The binder in this run covered a patch made of an exposed strand and parts of two neighbouring helices, on a ribbon-helix-helix domain-containing protein from Alphaproteobacteria. Every structure here was predicted and every outcome inferred from those predictions, with nothing measured.

The target's sequence: MIRKHSATLHGHRTSFSLEDEFWEELKRIAAERGLSIAGLIASIDDARAPDSNLSSALRLHVLRWHQEKNASDLR

The starting minibinder, 74 residues long: QTIEITIEDENIIDSLVDAIEEIEESGPESSPGGTEYIIYYTYNGETRTVVVAREDFIKNDQDDILEQIEALAQ

Modelled complex:
């Protein structure tokens, strides 16, 4: 199920839409990196290409995280 | 520290929505060194999530709703 989320980033309220599965993984990634969820999202927002939207950038972050983890496991 | 709560009480949800609007109007927040809340609720039949620092409530004089949120997090 896709859900609308909002967070305050750098003093601005920012919204994005994520499926629950992506949201749960994003929280897990933040915990593994020792970041607040707002901190992780802010870092992804800061680093994304100007022509990409935040929801897409967040999903891609989760995908790449898992691709790197799976590549490590297949050695 | 990150604390997740789900709020179902309509009166608390209405107060939360009002508080979030005031926080959004206030401009830049200070650096978050403290507690972060992830709050799940349903508003007008839509499921929503808001991520907000505890300090944002304090800076915007939202102590009453913050107290209710902290009681629910117990």
């Amino acid at each position: 199920m896709i859900r609308k989320h909002s967070a305050t980033l750098h003093g601005h309220r920012t919204s994005f839409s994520l499926e629950d599965e992506f949201w749960e993984e994003l929280k897990r990634i933040a915990a593994e990196r020792g970041l607040s969820i707002a901190g992780l999202i802010a870092s992804i927002d800061d680093a994304r290409a100007p022509d990409s939207n935040l929801s897409s950038a967040l999903r891609l972050h989760v995908l790449r995280w898992h691709q790197e983890k799976n590549a490590s496991d297949l050695r | 520290q990150t604390i997740e709560i789900t709020i179902e009480d309509e009166n608390i949800i209405d107060s939360l929505v009002d508080a979030i609007e005031e926080i959004e109007e206030s401009g830049p927040e200070s650096s978050p060194g403290g507690t972060e809340y992830i709050i799940y609720y349903t508003y007008n039949g839509e499921t929503r999530t808001v991520v907000v620092a505890r300090e944002d409530f304090i800076k915007n004089d939202q102590d009453d709703i913050l107290e209710q949120i902290e009681a629910l997090a117990q």

In the starting model, the binder's third strand lay alongside the target's strand, with binder T49 and V51 making backbone hydrogen bonds to the stretch from target K4 to S6. The binder's second strand presented E36, I38 and Y40 to the target's helices, around W23, K27 and I37. A script made each new design from the running best, initially this starting sequence.

The first design carried V51D, in the binder's third strand, and ranked far worse. Valine had rested against target A7, W23 and I37, and with aspartate the binder could no longer be placed reliably. Burying a negative charge among those nonpolar side chains was probably too costly.

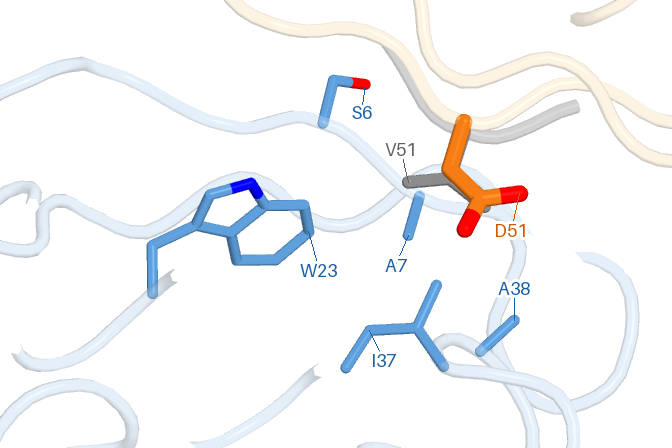
V51D near target S6, A7, W23 and I37, with the old side chain gray, the new one orange and target residues blue. Here and below, any dashes link polar atoms that lie close in one sampled model; only those that persist from model to model count as bonds in the text.

Pairing P28D in a binder loop with T49N in the third strand lowered predicted affinity. Position 28 stayed peripheral, grazing target H10 as well as G11. Asparagine at 49 kept threonine's hydrogen bonds to target K4, H5 and S6 but lost its contact with W23. Neither swap could be blamed separately.

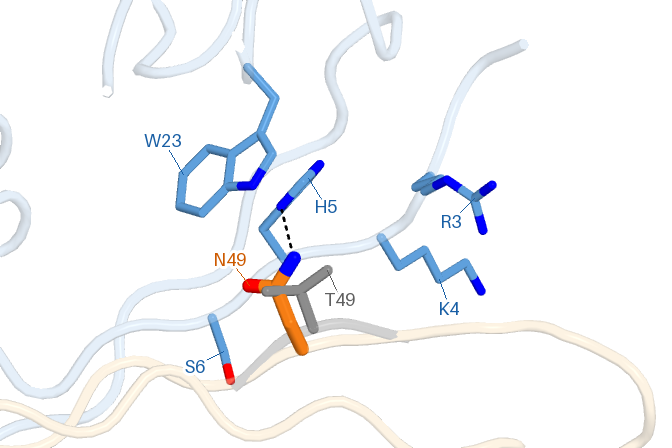
T49N beside target K4, H5, S6 and W23.

With I38E, in the second strand, the design was far inferior by the score. Isoleucine had nestled against target W23, K27 and I37, whereas the glutamate version had no dependable placement. A nearby lysine might seem to invite an acid, but the greasy surroundings apparently mattered more.

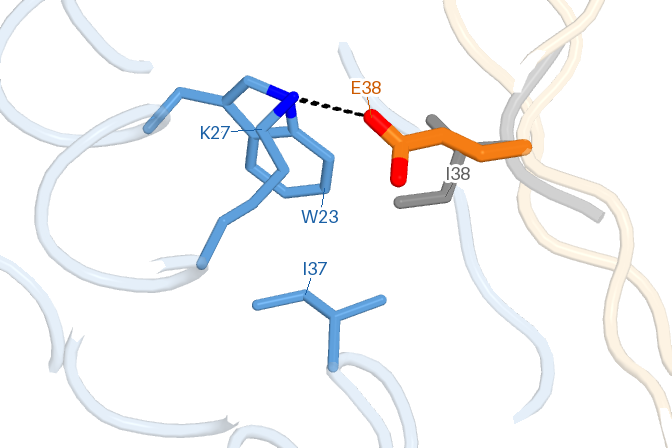
I38E facing target W23, K27 and I37.

A design combining E24I, in the binder's first helix, with T49W ranked worse. The swaps removed a salt bridge to target R13 and put a bulky ring where threonine had met target H5 and W23. Either could explain why the modelled complex became uncertain.

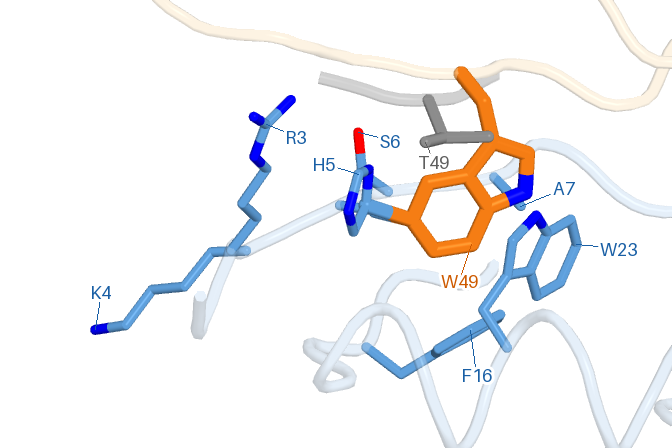
T49W with target R3 through A7, F16 and W23.

T47R, in the third strand, raised predicted affinity and became the running best. Threonine had hydrogen-bonded to target R3. The longer arginine lay against target M1 and R3 and formed a salt bridge with D20, while binder R48 gained a backbone hydrogen bond to R3. These gains seemingly outweighed having two positive side chains close together.

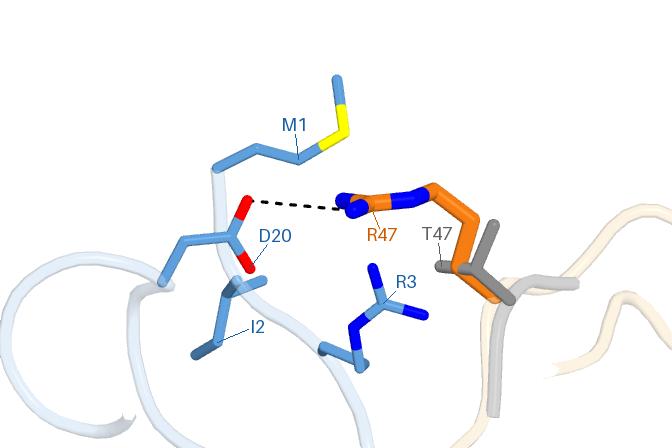
T47R among target M1, I2, R3 and D20.

The V51I design ranked about level with the running best and was not kept. Isoleucine preserved the backbone pairing with target S6 and the contacts with A7, W23 and I37, though a hydrogen bond to R13 disappeared. The site seemed to accept an extra carbon without rewarding it.

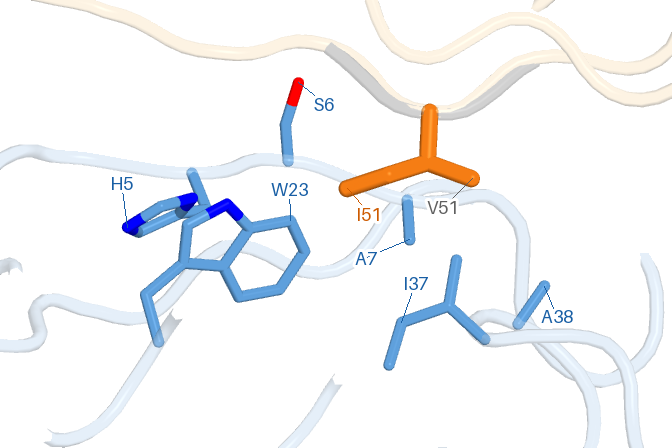
V51I against target S6, A7, W23 and I37.

D56Q, in the binder's second helix, left predicted affinity essentially unchanged and was set aside. Both side chains only brushed target T8, so the charge probably had little to act on.

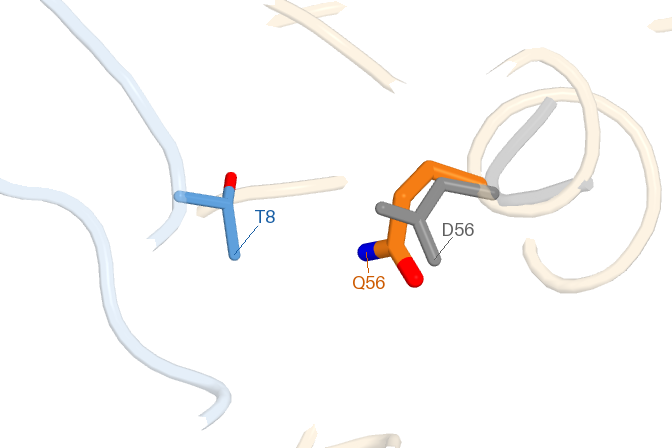
D56Q near target T8.

Together, the second-strand swaps E36R and Y40H ranked far worse. Glutamate had hydrogen-bonded to the backbone of target I37 and A38, at the start of a helix, where negative charge is often welcome. Tyrosine had touched target R3 and hydrogen-bonded to W23 and K27. With both replaced, the model offered no trustworthy arrangement, and the two effects could not be separated.

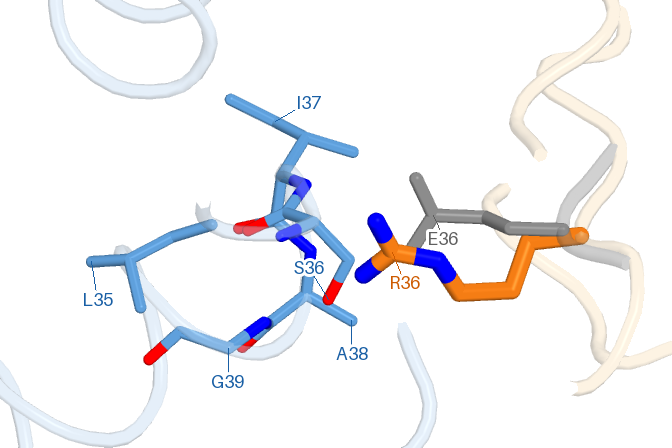
E36R laid onto the earlier design's pose, near target S36, I37 and A38.

At the same positions, E36N with Y40Q gave much lower predicted affinity. Both amides can form hydrogen bonds, yet the binder's position was again uncertain. Polarity alone apparently could not replace the reach and shape of the original pair.

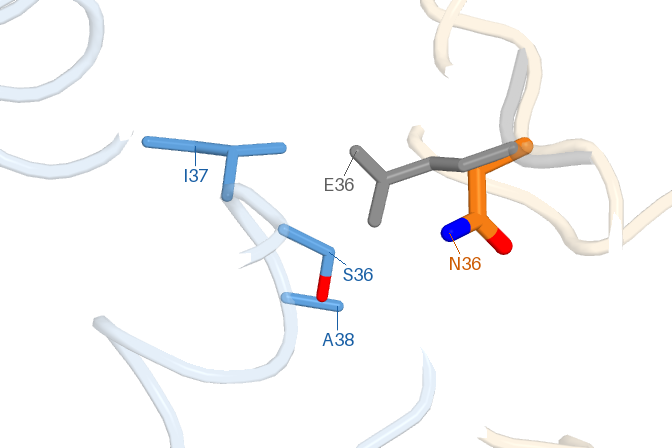
E36N superimposed on the earlier design's pose, beside target S36, I37 and A38.

On its own, E36L was about equal by the score and was not carried forward. Leucine gave up the hydrogen bonds to the target's backbone and leaned on A38, while binder V51 lost contact with target I37. Those bonds therefore looked replaceable, perhaps because the nonpolar contact compensated.

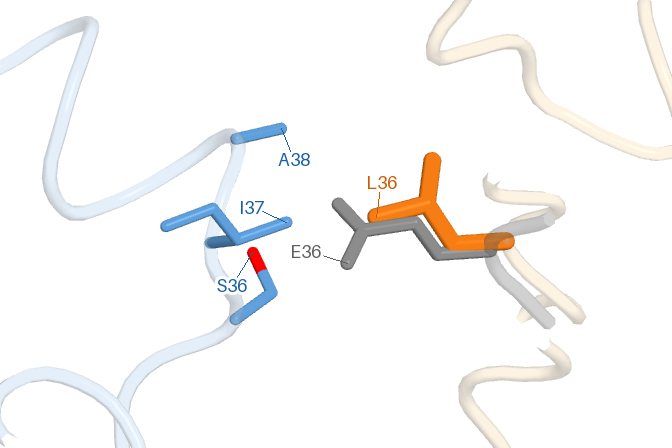
E36L next to target S36, I37 and A38.

The single swap Y40K ranked far worse. It traded the tyrosine that bonded to target W23 and K27 for a positive charge near R3 and K27, and no convincing complex emerged. Losing tyrosine may thus have hurt the two earlier double swaps too, although they used different replacements.

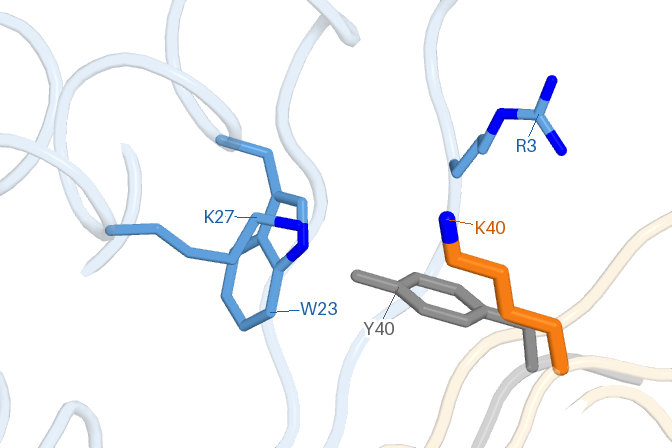
Y40K among target R3, W23 and K27.

Predicted affinity was also much lower with T49K. Threonine had fitted against target H5 and W23 within the strand pairing, but the lysine design could not be positioned with confidence. A long, positive side chain plausibly sat badly beside a target strand already bearing R3 and K4.

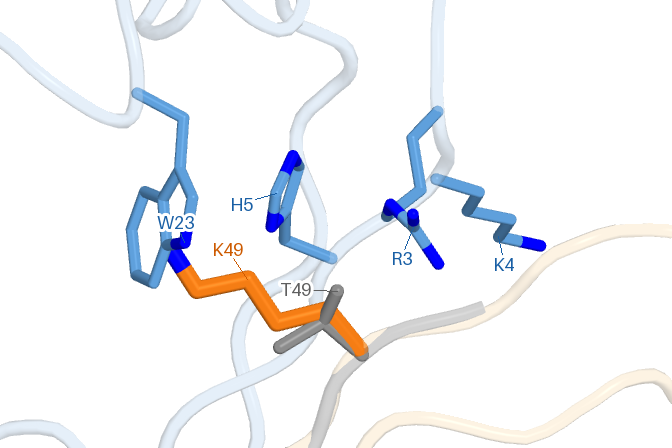
T49K overlaid on the earlier design's pose, with target R3, K4, H5 and W23.

V51W proved far inferior by the score. Tryptophan kept the backbone pairing with target S6 and reached A38 and I41, but lost valine's contact with W23. Binder E36 also lost its hydrogen bonds, and binder I38 came away from target I37, suggesting that the large ring wedged the second strand off the helix.

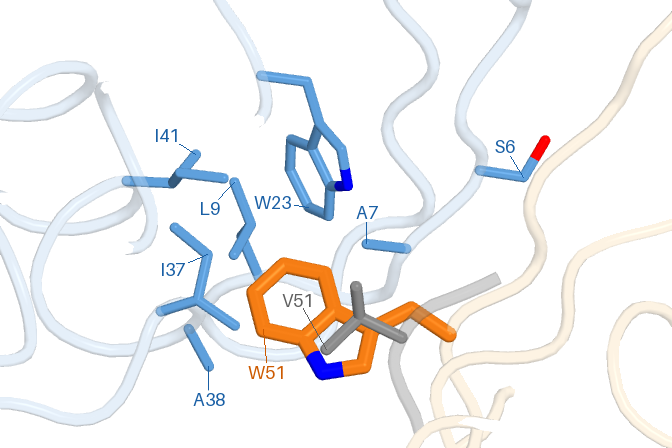
V51W amid target A7, W23, I37, A38 and I41.

The E36I design ranked worse. Isoleucine lost glutamate's hydrogen bonds and found no lasting contact of its own, while binder V51 slipped off target I37. Leucine had suffered similar losses but reached target A38, so the difference may lie in where the side chain branches.

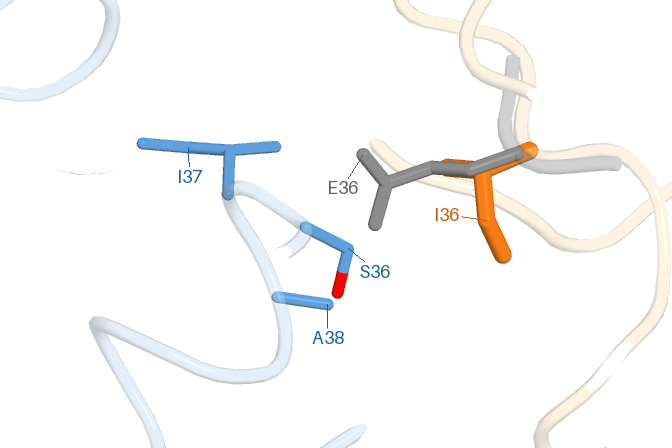
E36I by target S36, I37 and A38.

T49L made little difference to predicted affinity, and the running best stood. Leucine touched target H5, A7 and W23 but lacked threonine's hydrogen bonds. Binder R48 lost its bond to target R3, and binder V51 left target A7 and switched its backbone pairing from S6 to T8. Nonpolar contact may have offset the disturbed pairing.

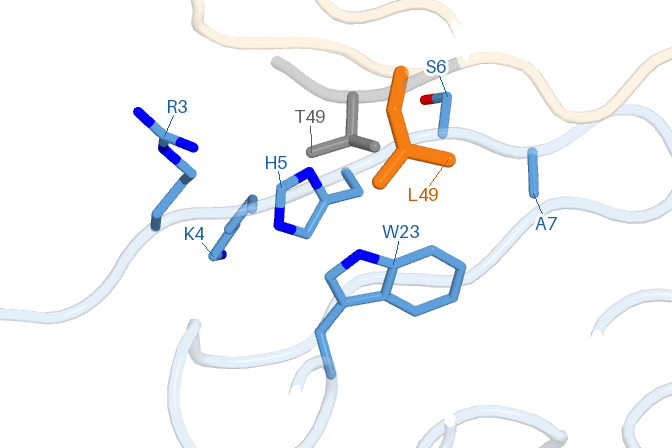
T49L alongside target H5, S6, A7 and W23.

A design joining the loop swap P28K to V52E, in the third strand, ranked better and became the running best. Lysine, like proline, only skimmed the target around G11. Valine at 52 had hardly reached target R13, whereas glutamate hydrogen-bonded to T8, and binder I20 now settled against R13. The contacts made V52E the likelier contributor, but neither swap was tried alone.

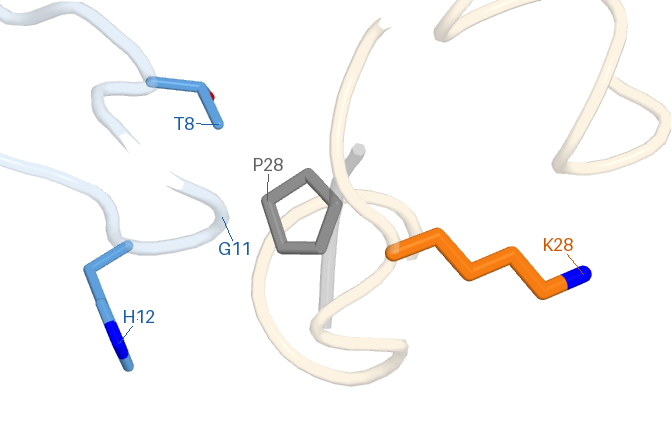
P28K near target T8, G11 and H12.

T49S was superior by the score and was kept. Serine retained the hydrogen bonds to target K4, H5 and S6 while giving up contact with W23. Nearby, binder E46 met target K4, and binder R47 gained a backbone pairing with that same residue. Removing threonine's methyl group may have let the strands close up over a longer stretch.

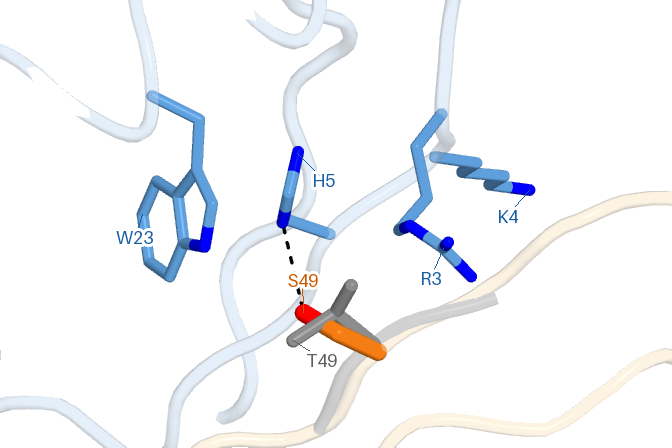
T49S beside target R3, K4, H5 and W23.

That design was the best overall. It carried P28K, T47R, T49S and V52E, ranked far better than the start, and had a confidently predicted interface.

Its sequence: QTIEITIEDENIIDSLVDAIEEIEESGKESSPGGTEYIIYYTYNGERRSVVEAREDFIKNDQDDILEQIEALAQ

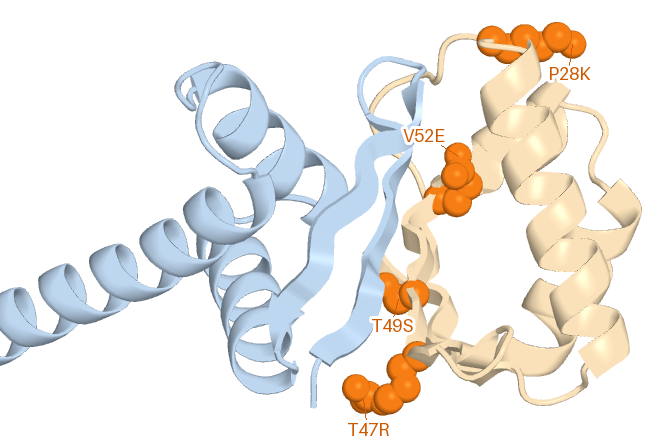
The whole final complex, with the target pale blue, the binder pale orange and the side chains that differ from the start as orange spheres.

Against this target, the predictions favored a binder strand paired with target K4 and S6, backed by nonpolar contact with W23 and I37. Binder position 51 suited a medium, branched hydrophobic residue, valine or isoleucine. Isoleucine at 38 and tyrosine at 40 were worth keeping, though few alternatives were tried. Serine did best at 49, with threonine and leucine workable, and position 36 accepted glutamate or leucine more readily than isoleucine.

Around that core, the predictions favored arginine at binder position 47, within reach of target D20, and possibly glutamate at 52 beside target T8. The final model also retained salt bridges from binder E4 and E24 to target K27 and R13, respectively. The clearest things to avoid in the binder were acids at 38 or 51, lysine at 40 or 49, and a ring as large as tryptophan at 51.